The starting design was a 119-residue nanobody modelled against a RelE family toxin from a type II toxin-antitoxin system of Acetobacter. All structures here were predicted, and each mutation's effect was inferred from a computed interface score rather than measured. Residues are numbered sequentially along each chain, not by an antibody scheme.

Target: MNLEKTYTLSFLDISAREFNKLDSQIKLQFLAKLEEILKDPYNAPRLRGGLKNCFKIKLRSAGYRLVYKVNETEIEVLVVAVGKRNNDDIYNTAKKRI

Starting nanobody: QVKLEESGGGLVQAGRSLRLSCAASEHTFDTYAVGWFRQAPGKERESVAVIGPYGLKTSYADSVKGRFTISRDNAKKTLYLQMNSLKPEDTAVYYCAASRRIYSKDPSWGQGTQVTVSS

In silico complex, binder last:
């Protein structure tokens, strides 16, 4: 039986700067998804490779992606990277940050 | 590294209200977890209330639930604490704190503002 956890949202310094630079409409779309993710952070596509316990959020119409990591010890959803999908390096960027 | 400045403290009778403010000097203030802590003489600093980035979560100490309300104005880069139904045991120096990660061991702290509640 899963206990319902209430996760906190956190940013790295660099992902905070990336997120802050987004247009307000893009931020609002991500924030809406993140609000739901904080209730159940495992209900999103899991990433593989060197991105252990990381997940992604896509904004399909806007062409943006966000990578977050779940830290069960701290009950934390940590935003690792944010960027447009046409910068296909977001996953390699995320690997360097964790 | 975030500069934080509290204001709004003072002497107030029990049962009355105060509103504390904390001004931040950081462009990315919205992405910080921010909160209010307090320290009474001879006691350790304790968490009072915390609000997450973009307001996405609030939490309160049991001793203040229903009486205190934390809020943030991200456009003004300001954190607030509305303190209603004040009690003498609320007497303390109140500090605001900001951190990228809520469980950081080294948040940025303000200088503190004294709140004294007389019976």
């Amino acid at each position: 039986m899963n206990l319902e956890k209430t996760y906190t949202l956190s940013f790295l310094d660099i992902s905070a700067r990336e997120f802050n630079k987004l247009d307000s409409q893009i931020k609002l779309q991500f924030l809406a998804k993140l609000e739901e993710i904080l209730k159940d952070p495992y209900n999103a596509p899991r990433l593989r490779g060197g991105l252990k316990n990381c997940f992604k959020i896509k904004l399909r119409s806007a062409g943006y992606r966000l990578v977050y990591k779940v830290n069960e010890t701290e009950i934390e959803v940590l935003v690792v990277a944010v960027g447009k999908r046409n910068n296909d390096d977001i996953y390699n960027t995320a690997k360097k940050r964790i | 590294q975030v500069k934080l400045e509290e204001s709004g403290g003072g002497l107030v009778q029990a049962g009355r209200s105060l509103r504390l403010s904390c001004a931040a000097s950081e462009h990315t203030f919205d992405t910080y977890a921010v909160g209010w802590f307090r320290q009474a003489p001879g006691k350790e600093r304790e968490s009072v209330a915390v609000i997450g980035p973009y307001g996405l979560k609030t939490s309160y100490a049991d001793s203040v639930k229903g009486r205190f309300t934390i809020s943030r104005d991200n456009a003004k880069k300001t954190l607030y604490l509305q303190m209603n139904s004040l009690k003498p045991e609320d007497t303390a120096v109140y500090y605001c704190a900001a951190s990228r990660r809520i469980y950081s061991k080294d948040p940025s702290w303000g200088q503190g503002t004294q709140v004294t509640v007389s019976s």

The nanobody sat over the target strand running from Thr8 to Phe11. In CDR1, Thr28 and Thr31 touched the helix carrying target Ala16 and Asn20. In CDR2, Pro53, Tyr54 and Leu56 covered a largely hydrophobic surface including target Leu9, Phe11, Phe19, Leu31 and Leu38. CDR3 supplied salt bridges, from Arg100 to target Asp13 and from Arg101 to target Glu76.

## Trial 1: positions 56, 100, 101 and 103

The nanobody mutations Leu56→Asp, Arg100→Lys, Arg101→Lys and Tyr103→Leu were together strongly disfavored by the calculation. No reliable pose emerged, so only the old contacts offered clues. Asp56 would have brought a negative charge near target Glu35, and the lysines, though still positive, lacked the guanidinium groups that had paired with target Asp13 and Glu76.

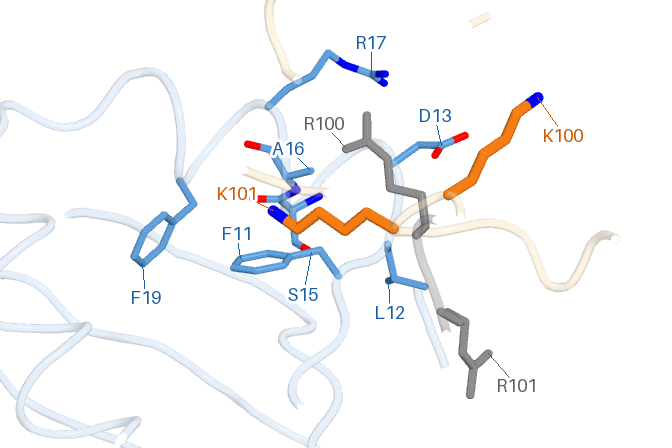
Arg100→Lys and Arg101→Lys laid onto the earlier pose near target Phe11, Asp13 and Ala16, with old side chains gray, new ones orange and target residues blue. In every panel, a dashed line is a polar contact in that particular model; the discussion ignores those that don't recur across predictions.

## Trial 2: position 102

With Ile102→Ala in CDR3, predicted affinity rose. Isoleucine had rested against target Thr8; alanine kept that contact and added a hydrogen bond from its backbone to target Ser10, although Arg101 stopped packing on that serine. Removing a branched side chain may have let the main chain settle against the strand. This became the best design so far.

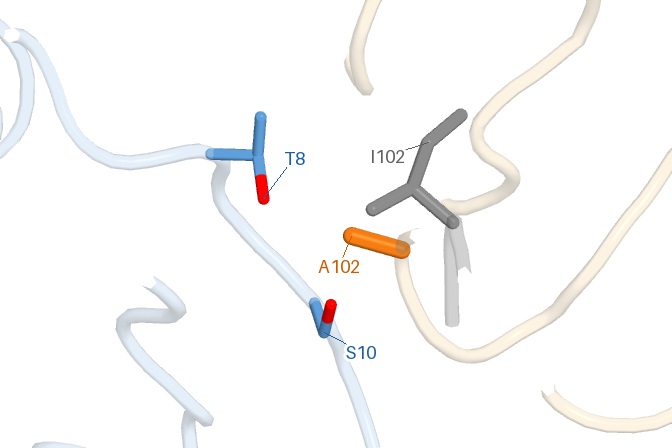
Ile102→Ala beside target Thr8 and Ser10.

## Trial 3: positions 31, 100, 102 and 103

Combining Thr31→Tyr, Arg100→His, Ala102→His and Tyr103→His gave a design far inferior by the score, and its placement was uncertain. Rings replaced small side chains at 31, against target Phe11 and Ala16, and at 102, against target Thr8. Crowding was plausible, but no single mutation could be blamed.

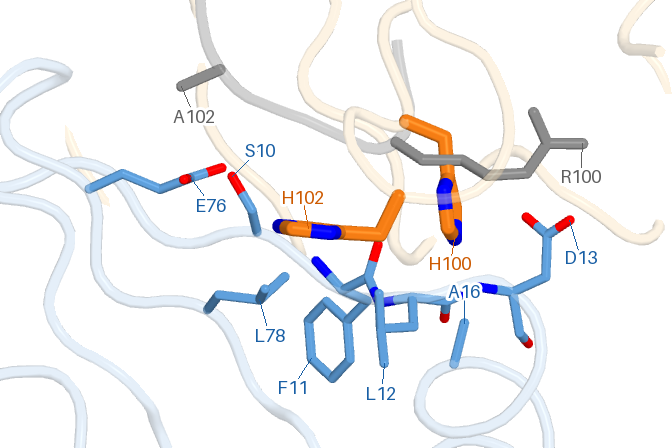
Ala102→His and Arg100→His laid onto the earlier pose near target Ser10, Phe11, Asp13 and Glu76.

## Trial 4: position 54

Tyr54→Phe left predicted affinity essentially unchanged and was not kept. Both rings lay against target Phe11, Phe19 and Leu31. The hydroxyl therefore seemed dispensable, as expected where a CDR2 side chain meets nonpolar partners.

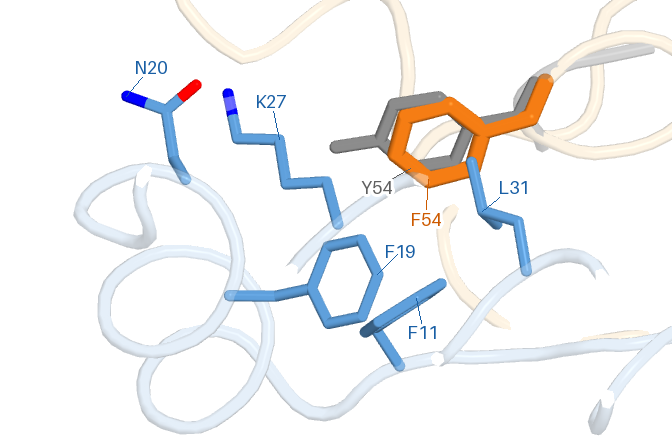
Tyr54→Phe among target Phe11, Phe19 and Leu31.

## Trial 5: position 56

The calculation was indifferent to Leu56→Phe, and leucine stayed. Phenylalanine retained leucine's contacts with target Glu35 and Leu38 and also reached target Leu9 and Leu31. This part of the surface evidently had room for a larger hydrophobic group, but covering more of it brought no computed benefit.

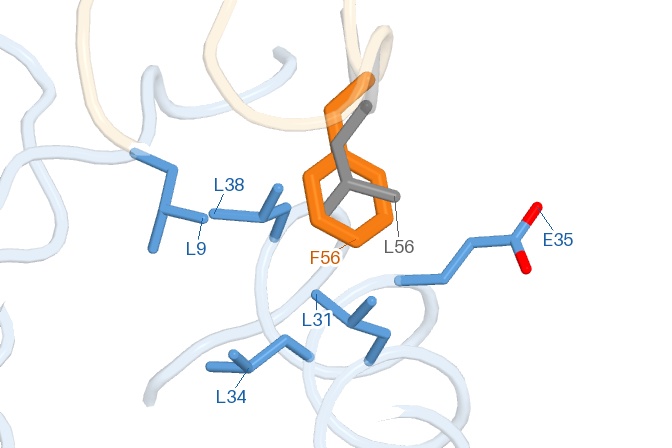
Leu56→Phe near target Leu9, Leu31, Glu35 and Leu38.

## Trial 6: position 100

Predicted affinity fell sharply with Arg100→Phe. Arginine had formed a salt bridge with target Asp13 and a main-chain hydrogen bond with target Phe11. Phenylalanine touched target Phe11, Asp13 and Ala16 but made neither bond. A ring unable to donate a hydrogen bond was probably a poor neighbor for the carboxylate.

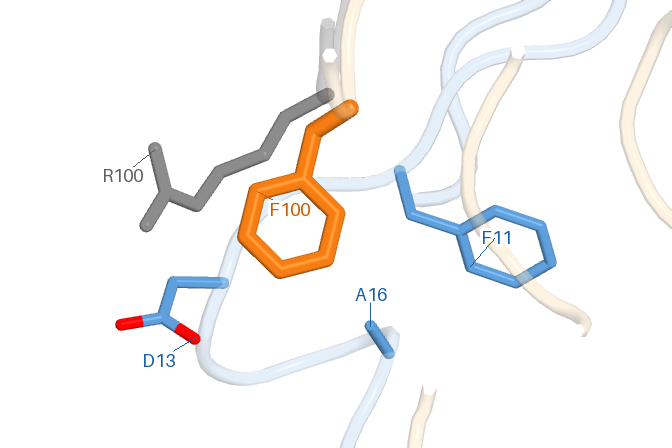
Arg100→Phe beside target Phe11, Asp13 and Ala16.

## Trial 7: positions 31, 54, 56 and 103

Thr31→Asp, Tyr54→Pro, Leu56→Phe and Tyr103→Gln were, as a set, heavily disfavored by the calculation, which found no dependable pose. Phe56 had been tolerated alone, so suspicion fell on the others. Proline removed the aromatic ring from the hydrophobic patch and constrained CDR2, while aspartate put a charge where threonine had met target Phe11 and Ala16.

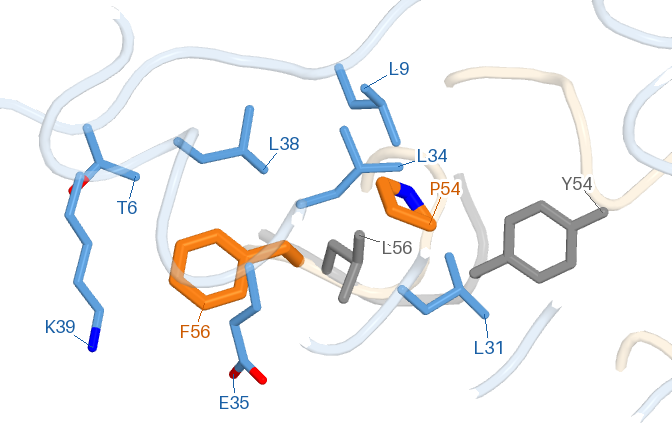
Leu56→Phe and Tyr54→Pro laid onto the earlier pose near target Leu9, Leu31, Glu35 and Leu38.

## Trial 8: positions 56, 57, 100 and 103

The variant carrying Leu56→Gln, Lys57→Asp, Arg100→Gly and Tyr103→Met was much inferior by the score and could not be placed with confidence. Glycine left no side chain to meet target Asp13. In CDR2, glutamine made the contact with target Leu38 more polar, and aspartate reversed the charge beside target Thr6 and Thr8. Any of these might have contributed.

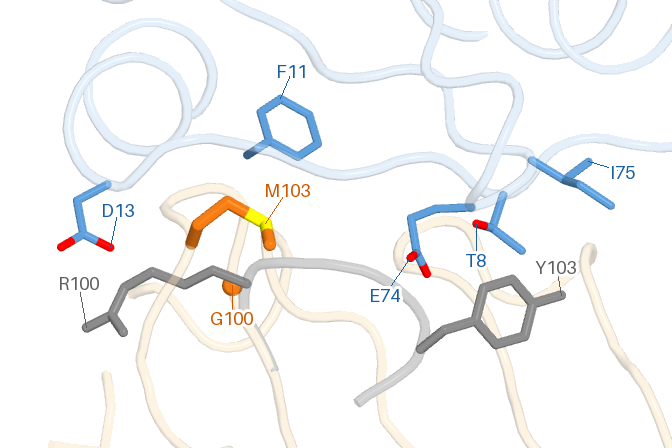
Arg100→Gly and Tyr103→Met laid onto the earlier pose near target Phe11, Asp13 and Glu74.

## Trial 9: positions 31, 54, 100 and 105

After Thr31→Val, Tyr54→Met, Arg100→Glu and Lys105→Glu, predicted affinity dropped steeply, and the pose was unresolved. Glu100 would have faced target Asp13 with a like charge, making repulsion a reasonable but unproven explanation. Valine and methionine offered nonpolar surfaces near target Phe11, and Lys105 had made no consistent contact.

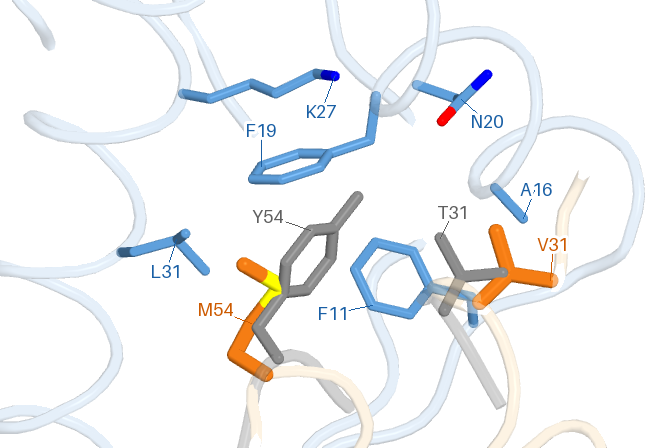
Tyr54→Met and Thr31→Val laid onto the earlier pose near target Phe11, Ala16, Phe19 and Leu31.

## Trial 10: positions 53, 54, 100 and 103

The calculation strongly disfavored Pro53→Asn, Tyr54→His, Arg100→Asp and Tyr103→Ile in combination, and yielded no trustworthy complex. An acid again replaced the partner of target Asp13. Meanwhile, more polar side chains replaced those covering target Leu9, Phe11, Phe19 and Leu31, so the electrostatic and hydrophobic costs could not be separated.

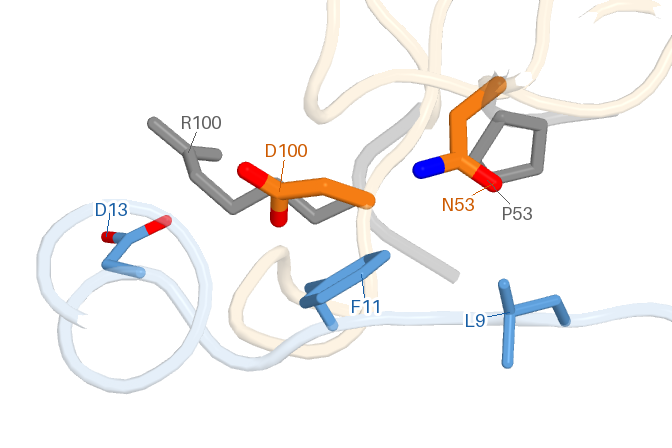
Arg100→Asp and Pro53→Asn laid onto the earlier pose near target Leu9, Phe11 and Asp13.

## Trial 11: position 33

Ala33→Asn in CDR1 was favored by the calculation. Alanine had made no steady contact, whereas asparagine formed a hydrogen bond to the backbone of target Leu9. Its amide apparently had the reach and polarity to satisfy an available main-chain group on the strand. The best design so far now carried Asn33 and Ala102.

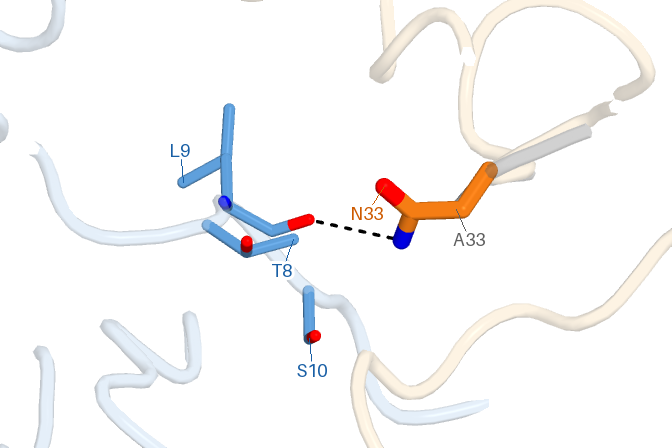
Ala33→Asn beside target Thr8, Leu9 and Ser10.

## Trial 12: position 33

Asn33→His was about level by the score, and asparagine was retained. Histidine preserved the bond to the target Leu9 backbone and added one to target Ser10. Thr28 and Tyr54 gained packing, but Arg100 lost its main-chain bond to target Phe11 and its packing on target Phe11 and Ala16. The gains and losses may have cancelled.

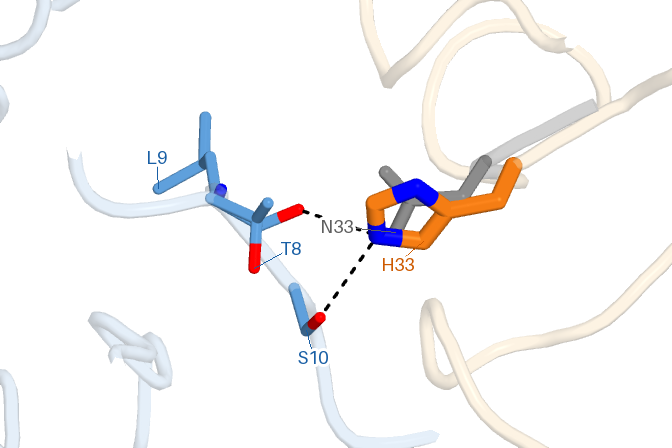
Asn33→His beside target Thr8, Leu9 and Ser10.

## Trial 13: position 31

Thr31→Tyr caused a large fall in predicted affinity. Tyrosine kept threonine's contacts with target Phe11 and Ala16, extended to target Phe19 and formed a hydrogen bond with target Asn20. However, Thr28 lost contact with that asparagine, and Arg100 lost its packing on target Asp13 and a backbone bond to target Ser10. The bulky ring seemed to gain contacts at its neighbors' expense, which may also have mattered in trial 3.

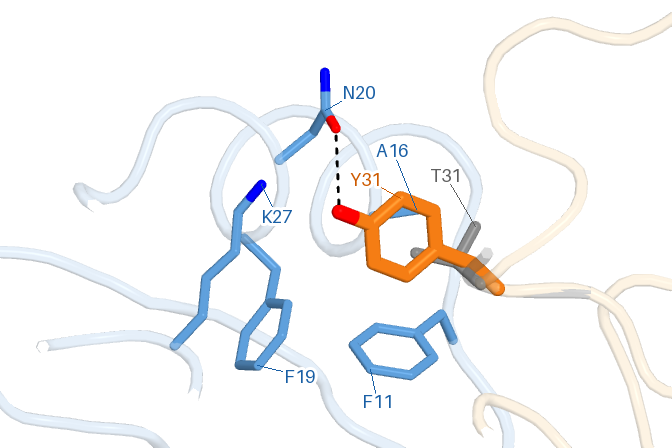
Thr31→Tyr near target Phe11, Ala16, Phe19 and Asn20.

## Trial 14: position 28

Thr28→Met was neither favored nor disfavored, and was not carried forward. The longer side chain still touched target Asn20 and also reached target Arg17. Elsewhere, Tyr54 gained contact with target Phe11 as Thr31 lost it. Extra nonpolar length seemed to offer little against these polar helix residues.

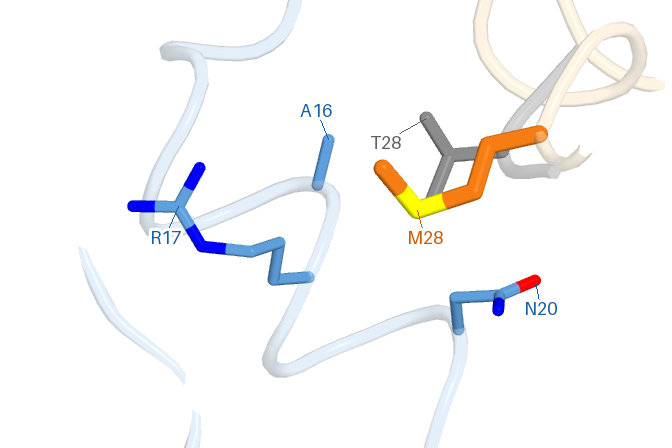
Thr28→Met near target Ala16, Arg17 and Asn20.

## Trial 15: position 33

Asn33→Thr proved inferior by the score. Threonine only grazed target Thr8 and Leu9, and the hydrogen bond to the Leu9 backbone disappeared. Arg100 also lost its backbone bond to target Ser10, despite some new packing by it and Thr28. Polarity alone appeared insufficient: asparagine and histidine could reach the strand's backbone, whereas threonine and alanine were probably too short.

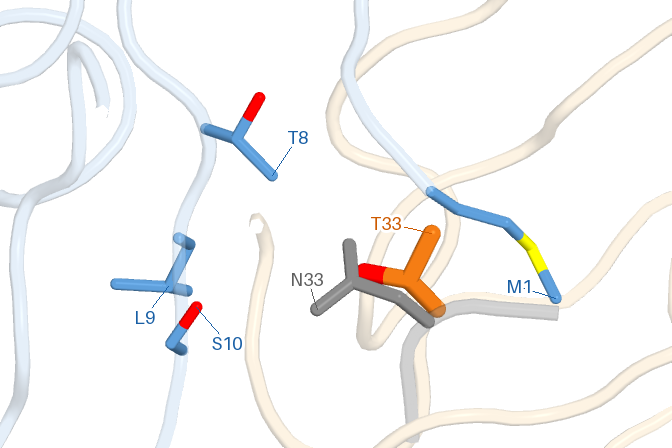
Asn33→Thr beside target Thr8, Leu9 and Ser10.

## Trial 16: positions 30, 54, 100 and 103

With Asp30→Gly, Tyr54→Phe, Arg100→His and Tyr103→Asn together, predicted affinity rose, and all were kept. His100 preserved the main-chain bond to target Phe11 and replaced the salt bridge to target Asp13 with a hydrogen bond. Unlike phenylalanine, histidine offered a ring that could still engage the acid, suggesting that a full positive charge was unnecessary.

Phe54 stayed against target Phe19 and Leu31, Asn103 scarcely met target Glu74, and position 30 made no steady contact before or after. Thr31 gained a hydrogen bond to target Asn20 and Lys57 gained packing on target Thr8, while Ala102 lost contacts it had acquired with target Glu76. The contacts did not clearly explain the improvement, and no one mutation could be credited.

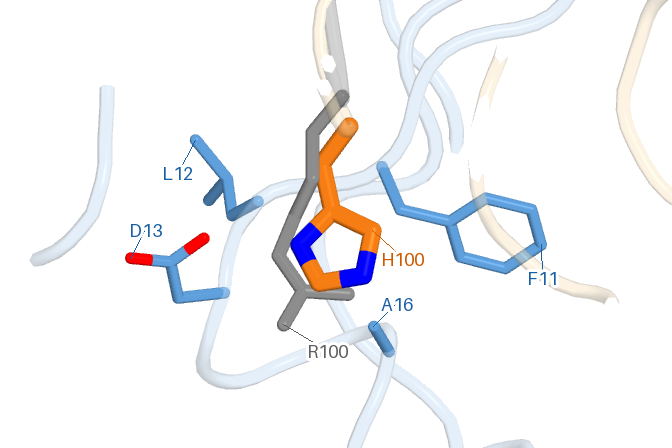
Arg100→His beside target Phe11, Leu12, Asp13 and Ala16.

## The final design and the target's preferences

The trial 16 design was the best overall, far superior to the start by the score and with a confidently predicted interface. It carried Asp30→Gly, Ala33→Asn, Tyr54→Phe, Arg100→His, Ile102→Ala and Tyr103→Asn.

Final nanobody: QVKLEESGGGLVQAGRSLRLSCAASEHTFGTYNVGWFRQAPGKERESVAVIGPFGLKTSYADSVKGRFTISRDNAKKTLYLQMNSLKPEDTAVYYCAASHRANSKDPSWGQGTQVTVSS

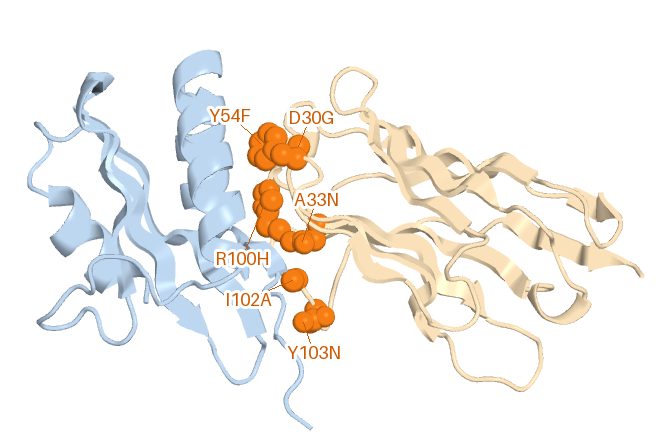
The final complex, with the target pale blue, the nanobody pale orange and side chains that differ from the start as orange spheres.

The predictions favored a binder that hydrogen-bonded along the target's Leu9–Phe11 strand. That meant asparagine or histidine at nanobody position 33 to reach the Leu9 backbone, a small residue at 102 beside Ser10, and main-chain pairing between position 100 and Phe11. The side chain at 100 did best as a hydrogen-bond donor for target Asp13, either arginine or, in the final combination, histidine. Arg101 remained paired with target Glu76, though it was never tested alone.

Over the target's hydrophobic patch, the favored designs kept Pro53 and a tyrosine or phenylalanine at 54, while leucine and phenylalanine were equally acceptable at 56. The calculation argued against a bulky ring at 31, a short side chain at 33 and a purely nonpolar ring at 100. Acids facing target Asp13 or Glu35 also looked unfavorable, although that evidence came only from combined mutations.